The target is a PadR family transcriptional regulator from Halobacteria.

Target sequence: MATFTGFQRDQLMVIAGLDNPSGQALKEDLEKEYDSEINHGRLYPNLDTLVYSGFVEKGTIDRRTNSHQITEEGRSALTDHLEWEQQYF

Starting nanobody binder, numbered sequentially rather than by an antibody scheme: EVQLVESGGGLVQPGGSLRLSCAASGRFARYLNMAWFRQAPGQEREFVAGINANGGSTLYADSVRGRFTNSRDNSKNTLYLQMNSLRAEDTAVYYCAAMLSTGGSPYIPASDVIYWGQGTLVTVSS

Backbone model:
């Protein structure tokens, strides 16, 4: 069952694999995998949706920079999604 | 979609060495924790060695600690298992496995594995 978009799935995978990344660190790693630029207008609204849905928890690195951690709910949802994709490919 | 393909299995004498490879394909595979499991005839799959996504932390089953080295090359999306001082009891089909990273921990329970390879046979025979 898809509870997030493909882009949001990719955000969750990178967040799970990094240690509490900033939005900029997330952006840079996604850009490496996509081999293209990702603007703030795509990155942050999708990330905010994941936070609102309870799949990502925001923390603080410093006054200007948030950290992002996948929640247990996010991890479970992502795992279910990836297992679902595997059945059909 | 992530896919895992093992290679490097074969027949080797006790005390010998063998290097297994697992090629991971698919976007974002490098952000997964990866592991080697093995299954001997009549046995359940058992954890052999795990490594976290960034390669900074590894975990080994007691039976292989000191003899096997698990490593990954994220530029090639490849997991390696260097097996030294092989024993007859190491005979098994070796599987590459991947799951979501768990905050830097290299532990991978079999029930949490999302992706399995097809396996590669290692036979240690005198």
């Amino acid at each position: 069952m898809a509870t997030f978009t493909g882009f949001q799935r990719d955000q969750l995978m990178v967040i799970a694999g990094l240690d509490n990344p900033s939005g900029q660190a997330l952006k840079e790693d996604l850009e490496k995998e996509y081999d293209s630029e990702i603007n703030h207008g795509r990155l942050y609204p999708n990330l905010d949706t994941l936070v609102y849905s309870g799949f990502v928890e925001k923390g603080t690195i410093d006054r200007r920079t948030n950290s992002h951690q996948i929640t247990e709910e996010g991890r479970s949802a992502l795992t279910d999604h990836l297992e679902w994709e595997q059945q059909y490919f | 979609e992530v896919q895992l393909v093992e290679s490097g299995g074969g027949l080797v004498q006790p005390g010998g060495s063998l290097r297994l490879s697992c090629a991971a394909s698919g976007r974002f595979a490098r952000y997964l924790n990866m592991a080697w499991f093995r299954q001997a005839p009549g046995q359940e799959r058992e954890f052999v060695a795990g490594i976290n996504a960034n390669g900074g932390s590894t975990l080994y089953a007691d039976s292989v600690r000191g003899r096997f080295t698990n490593s990954r090359d994220n530029s090639k999306n490849t997991l390696y298992l260097q097996m030294n001082s092989l024993r007859a009891e190491d005979t098994a089909v070796y599987y590459c496995a991947a799951m979501l990273s768990t905050g830097g921990s290299p532990y991978i329970p079999a029930s949490d594995v999302i992706y399995w390879g097809q396996g590669t046979l290692v036979t240690v025979s005198s």

All structures and binding outcomes here are computed predictions, not laboratory measurements.

## Variant 1

Problem: After mutating Leu100 to Arg and Gly103 to Val, does the binder bind more or less avidly?

Solution: Far less avidly, the prediction says. Leu100, in the binder's CDR3 loop, rests against target Arg75, Leu78 and Thr79, while Gly103 only grazes Arg75. The variant cannot be placed reliably, so contacts offer no explanation, though a positive charge beside target Arg75 is a plausible liability. The starting design remains the running best.

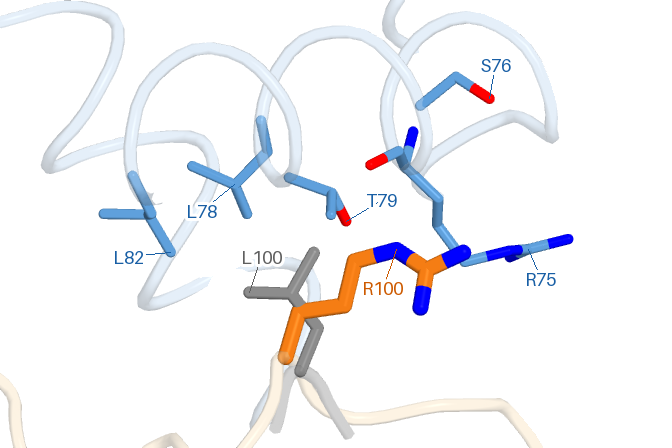
Leu100 to Arg near target Arg75, Leu78 and Thr79, with the old side chain gray, the new one orange and target residues blue. Each close-up shows one of several predicted models, with close polar atoms joined by dashes; the description keeps to bonds found in a majority of the models.

## Variant 2

Problem: What do Tyr31 to His and Tyr115 to Ser do to the binder's affinity?

Solution: They lower predicted affinity, and neither is kept. In CDR1, His31 preserves the hydrogen bond to target Asp29 but stops packing against Asp29 and Glu33. In CDR3, Ser115 trades packing on target Gln86 for a hydrogen bond. New polar contacts appear elsewhere, but apparently do not make up for two smaller side chains.

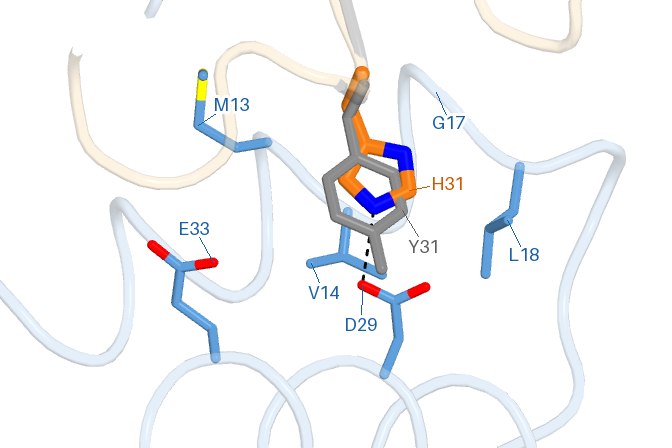
Tyr31 to His among target Val14, Gly17, Leu18, Asp29 and Glu33.

## Variant 3

Problem: With Ile114 to Lys and Tyr115 to Phe, is binding tighter or looser than in the running best?

Solution: Looser, as modelled, so both are dropped. Lys114 gains a salt bridge to target Glu83 but gives up isoleucine's contact with Leu82 and its backbone hydrogen bond to Gln86. Phe115 reaches target Leu82 as well as Gln86. An exposed salt bridge may be poor payment for lost packing, although binder Ser101 also loses a hydrogen bond.

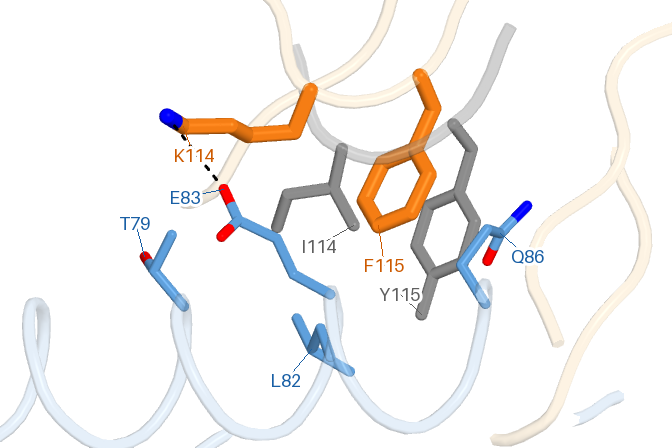
Ile114 to Lys and Tyr115 to Phe beside target Thr79, Leu82, Glu83 and Gln86.

## Variant 4

Problem: After Leu100 to Val and Thr102 to Leu, does the binder hold on more or less avidly?

Solution: More avidly, the computation suggests, making this the running best. Val100 lets go of target Thr79, keeps Arg75 and Leu78, and hydrogen bonds to Arg75 through its backbone. Leu102 lies against that arginine, which threonine hardly reached, and binder Asp112 now forms a salt bridge with it. Arginine offers both a greasy stem and a charged tip, and the loop seems to exploit both.

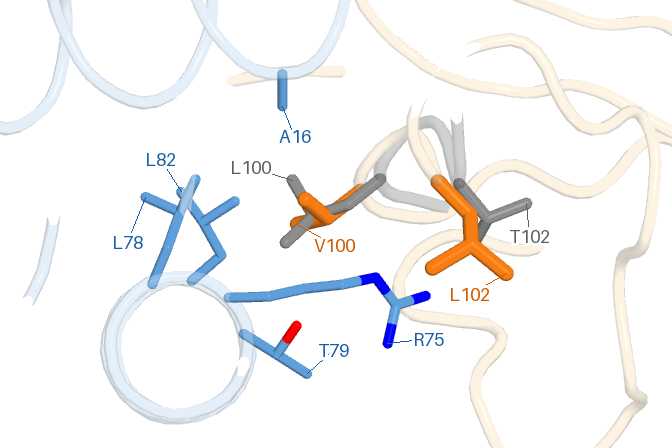
Leu100 to Val and Thr102 to Leu around target Arg75, Leu78 and Thr79.

## Variant 5

Problem: How do Leu102 to Trp and Tyr115 to Asp affect affinity?

Solution: Predicted affinity holds steady, so the running best stays. Trp102 covers target Glu72 in addition to Arg75, and Asp115 sits against target Gln86 as tyrosine did. The larger ring brings no evident gain in this pairing.

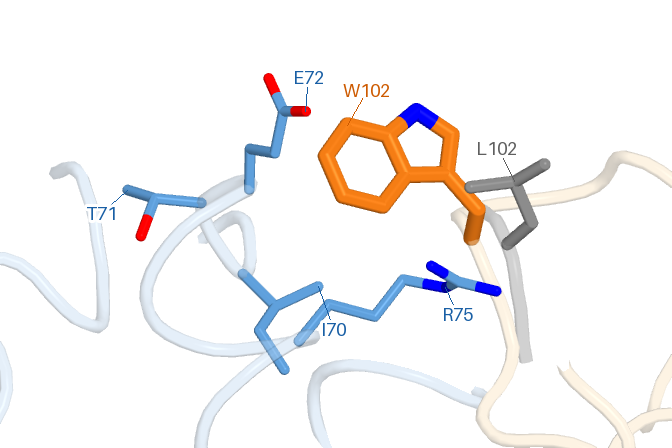
Leu102 to Trp beside target Ile70, Thr71, Glu72 and Arg75.

## Variant 6

Problem: Does the variant with Leu102 to Ser and Asp112 to Gly bind more tightly or more loosely?

Solution: Neither; it is expected to bind about as well and is not adopted. Ser102 only brushes target Arg75, and Gly112 cannot make the salt bridge to it. The contacts do not explain why this costs so little, but neither interaction looks essential.

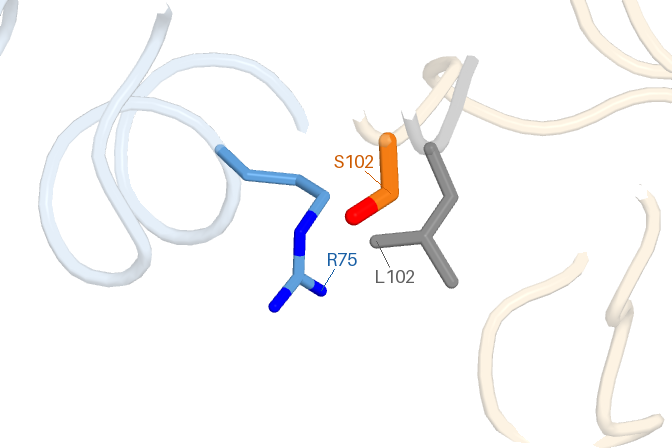
Leu102 to Ser next to target Arg75.

## Variant 7

Problem: After Val100 to Ile and Ile114 to Val, is binding more or less avid?

Solution: Apparently neither; predicted binding is level and the running best stands. Ile100 reaches target Leu82 but loses the backbone hydrogen bond to Arg75. Val114 keeps target Thr79 and Leu82, releases Glu83 and makes a backbone hydrogen bond to Gln86. These similar hydrophobic side chains seem to suit the helix about equally.

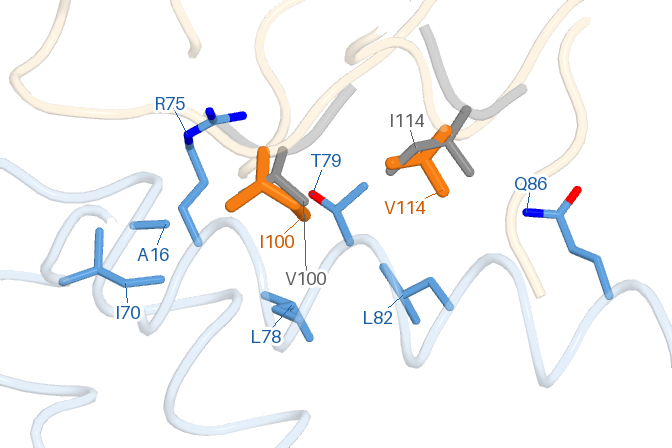
Val100 to Ile and Ile114 to Val along target Arg75, Leu78, Thr79, Leu82 and Gln86.

## Variant 8

Problem: What do Arg27 to His and Leu102 to Gln do to affinity?

Solution: Nothing meaningful in the prediction, and neither is retained. In CDR1, position 27 moves from packing on target Tyr34 to touching and hydrogen bonding with Asp10. Gln102 lies against target Arg75 as leucine does, suggesting that this spot accepts polar side chains too.

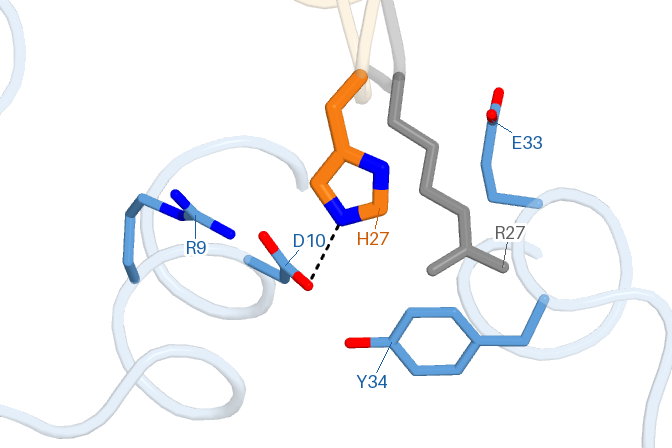
Arg27 to His near target Arg9, Asp10, Glu33 and Tyr34.

## Variant 9

Problem: Do Val100 to Leu and Gly103 to Lys tighten or loosen binding?

Solution: Modelled binding is about the same, leaving the running best in place. Leu100 regains target Thr79 and keeps the backbone hydrogen bond to Arg75, while Lys103 finds no lasting partner. Since leucine serves here too, valine alone probably does not explain the earlier gain.

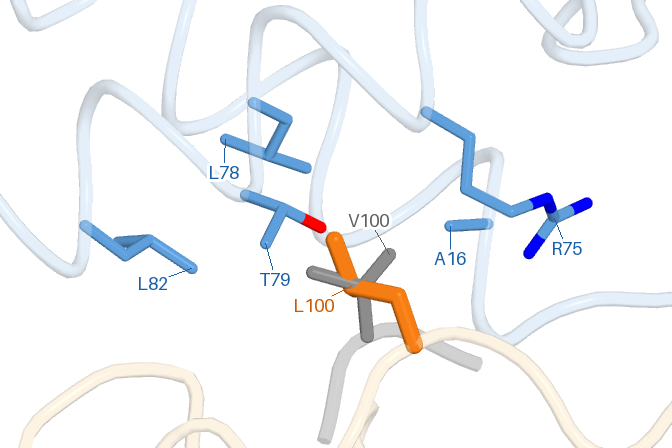
Val100 to Leu against target Arg75, Leu78 and Thr79.

## Variant 10

Problem: With Arg27 to Tyr and Val100 to Ile, does the binder bind more or less avidly?

Solution: Neither, by the prediction, so both are set aside. Tyr27 leaves target Tyr34 and hydrogen bonds to Arg9 and Asp10. Ile100 adds target Met13, Thr79 and Leu82 but again lacks the backbone bond to Arg75. Touching more residues need not mean a better fit.

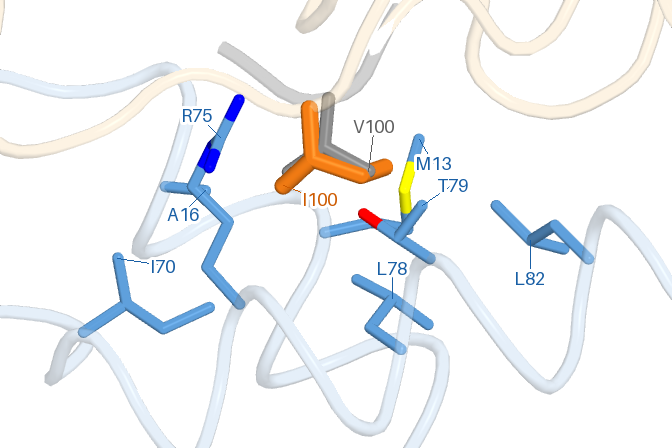
Val100 to Ile among target Met13, Arg75, Leu78, Thr79 and Leu82.

## Variant 11

Problem: What happens to affinity with Tyr31 to Phe and Val100 to Leu?

Solution: Computed affinity falls, and the pair is discarded. Phe31 keeps tyrosine's packing but has no hydroxyl for target Asp29. Leu100 adds target Thr79 and loses its backbone bond to Arg75, and binder Asp112 loses its salt bridge. Leucine was tolerated in variant 9, so the missing hydroxyl is the likelier cause.

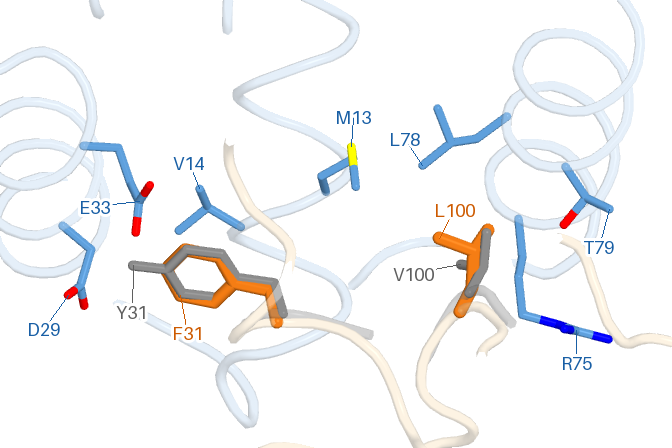
Tyr31 to Phe and Val100 to Leu with target Val14, Asp29, Glu33, Arg75 and Leu78.

## Variant 12

Problem: Do Leu32 to Phe and Ser101 to Pro give tighter or looser binding than the running best?

Solution: Tighter, as predicted, and this becomes the running best. In CDR1, Leu32 touches only target Met13, whereas Phe32 spans Met13 and Leu82, linking hydrophobic spots on two helices. Pro101 sits on target Ala16 as serine did, and its ring may stiffen CDR3. Binder Arg27 also shifts into a salt bridge with target Asp10, though close to the like-charged Arg9. Either mutation, or both, could be responsible.

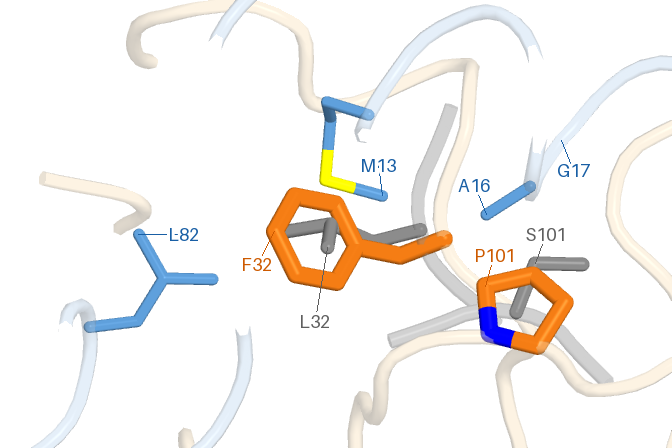
Ser101 to Pro and Leu32 to Phe by target Met13, Ala16, Gly17 and Leu82.

## Variant 13

Problem: After Leu102 to Tyr and Asp112 to Glu, is binding more or less avid?

Solution: It looks unchanged in the model, so neither carries forward. Tyr102 swaps target Ile70 for Thr71 while staying on Glu72 and Arg75. Glu112 preserves the salt bridge to that arginine, so the chemistry hardly changes.

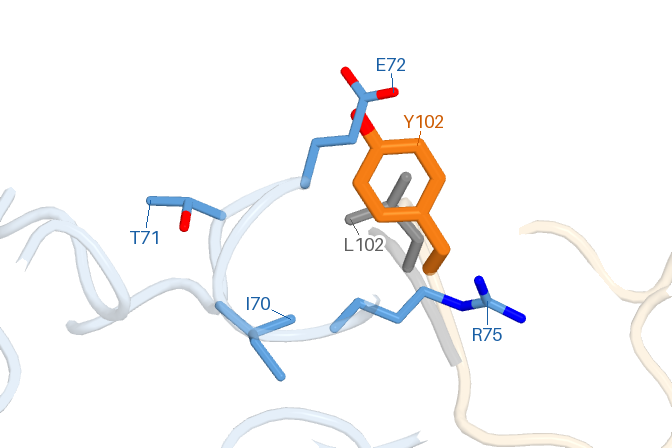
Leu102 to Tyr beside target Ile70, Thr71, Glu72 and Arg75.

## Variant 14

Problem: What do Phe28 to Leu and Gly103 to Arg do to affinity?

Solution: Little, according to the prediction, and the running best holds. In CDR1, Leu28 keeps target Asp10, Met13 and Glu33 but falls short of Val14 and Leu30. Arg103 leans on target Gln69, which glycine scarcely met. A smaller hydrophobic residue may suffice at 28, unless the arginine masks a loss.

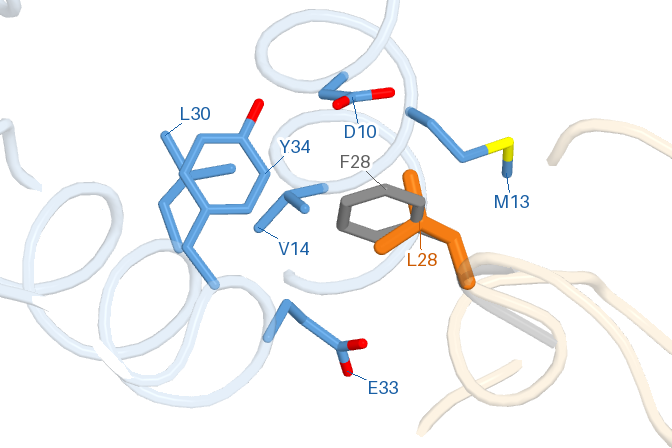
Phe28 to Leu among target Asp10, Met13, Val14, Leu30 and Glu33.

## Variant 15

Problem: With Arg27 to Gln and Val100 to Ala, does the binder grip more tightly or more loosely?

Solution: Far more loosely, as computed, so both are rejected. Gln27 exchanges the salt bridge to target Asp10 for a hydrogen bond to the Glu33 backbone. Ala100 retains only target Leu78, losing its packing and backbone bond with Arg75, and binder Phe28 slips off target Met13. Earlier replacements at 27 were tolerated, which hints that alanine is too small, though the salt bridge may matter too.

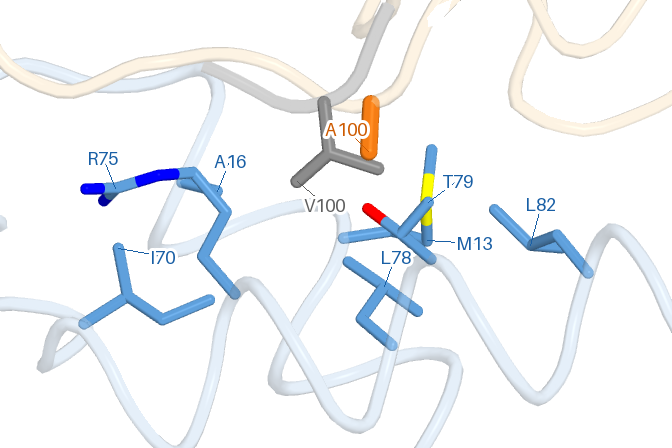
Val100 to Ala near target Met13, Arg75, Leu78 and Leu82.

## Variant 16

Problem: After Phe32 to Gln and Pro101 to Gly, does the binder bind more or less avidly?

Solution: Less avidly, the model indicates, and neither is kept. Gln32 holds target Met13 but not Leu82, and Gly101 only skims target Ala16. Binder Gly103 gains a backbone hydrogen bond to that alanine, while Val100 loses its own to target Arg75. Less hydrophobic contact and a floppier loop could both contribute.

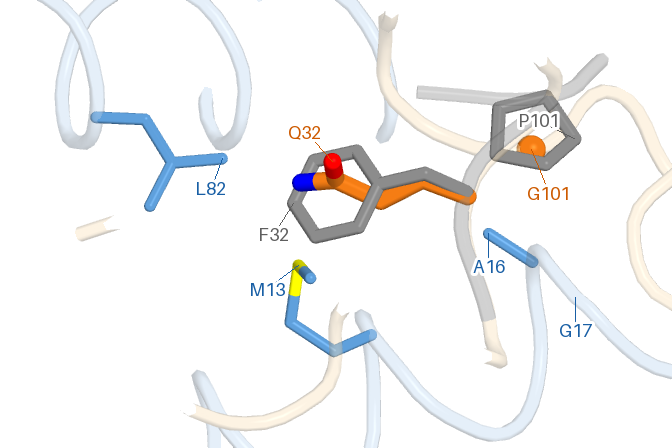
Pro101 to Gly and Phe32 to Gln by target Met13, Ala16, Gly17 and Leu82.

## Variant 17

Problem: How does affinity respond to Leu102 to Phe and Gly103 to Leu?

Solution: Predicted affinity stays level, as does the choice of running best. Phe102 adds target Thr71 to leucine's contacts, and Leu103 settles on target Gln69. This stretch probably lies at the rim of the interface, where extra bulk earns little.

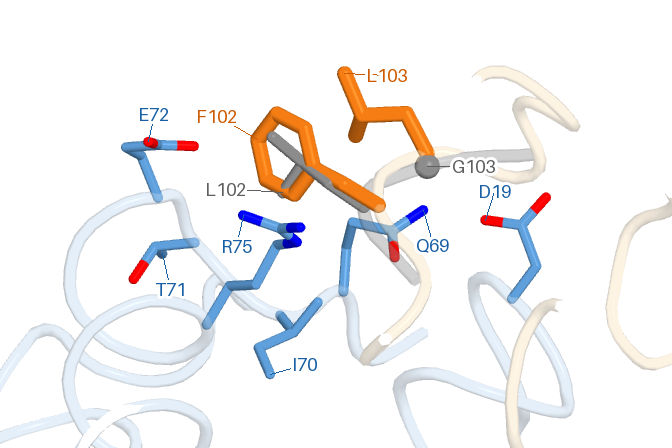
Leu102 to Phe and Gly103 to Leu along target Gln69, Ile70, Thr71, Glu72 and Arg75.

## Variant 18

Problem: Do Phe28 to Asn and Tyr115 to Trp make binding tighter or looser?

Solution: Much looser, in the prediction, so both are dropped. Asn28 keeps only target Met13, abandoning Asp10, Val14, Leu30 and Glu33, and binder Arg27 loses its salt bridge. Trp115 moves from target Gln86 to Leu82. A small polar residue in a largely hydrophobic site is the likelier problem, though tryptophan is never tested alone.

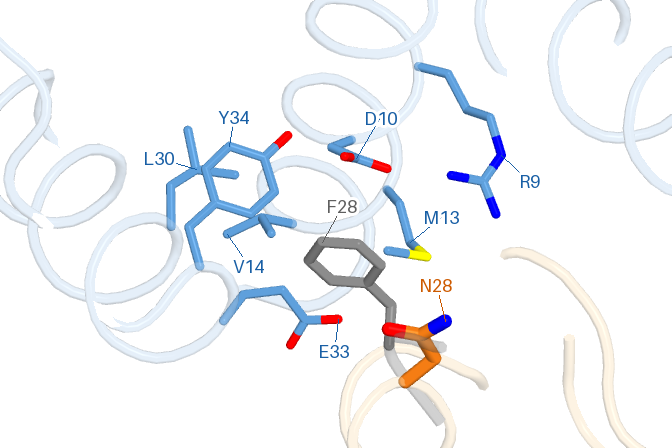
Phe28 to Asn among target Asp10, Met13, Val14, Leu30 and Glu33.

## What the target wants

The overall best is variant 12, carrying Leu32 to Phe, Leu100 to Val, Ser101 to Pro and Thr102 to Leu. It has a confidently modelled interface and is predicted to bind far better than the starting design.

Final sequence: EVQLVESGGGLVQPGGSLRLSCAASGRFARYFNMAWFRQAPGQEREFVAGINANGGSTLYADSVRGRFTNSRDNSKNTLYLQMNSLRAEDTAVYYCAAMVPLGGSPYIPASDVIYWGQGTLVTVSS

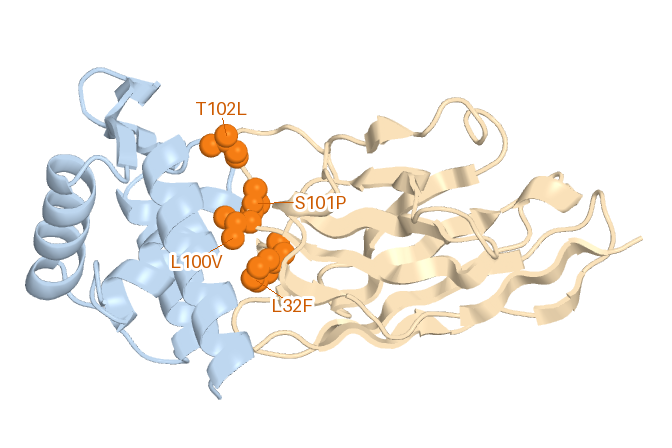
The whole final complex, with the target pale blue, the binder pale orange and side chains that differ from the start as orange spheres.

With mutations always made in pairs, each position's role is an inference. In CDR1, the predictions favor Phe or Leu at 28 against target Met13 and its neighbors, Tyr at 31 for both packing and a hydrogen bond to target Asp29, and Phe at 32 spanning target Met13 and Leu82.

In CDR3, they favor Val, Leu or Ile at 100 against target Arg75 and Leu78, Pro at 101 on target Ala16, and Ile or Val at 114 on target Thr79 and Leu82. Binder positions 102, 103 and 112 appear permissive, as do 27 and 115 to a lesser degree.

The predictions disfavor variants with Asn at 28, His or Phe at 31, Arg or Ala at 100, Lys at 114, or Gln at 32 together with Gly at 101. Overall, they favor well-fitted hydrophobic side chains across the target's helices over extra charge or bulk at the edges.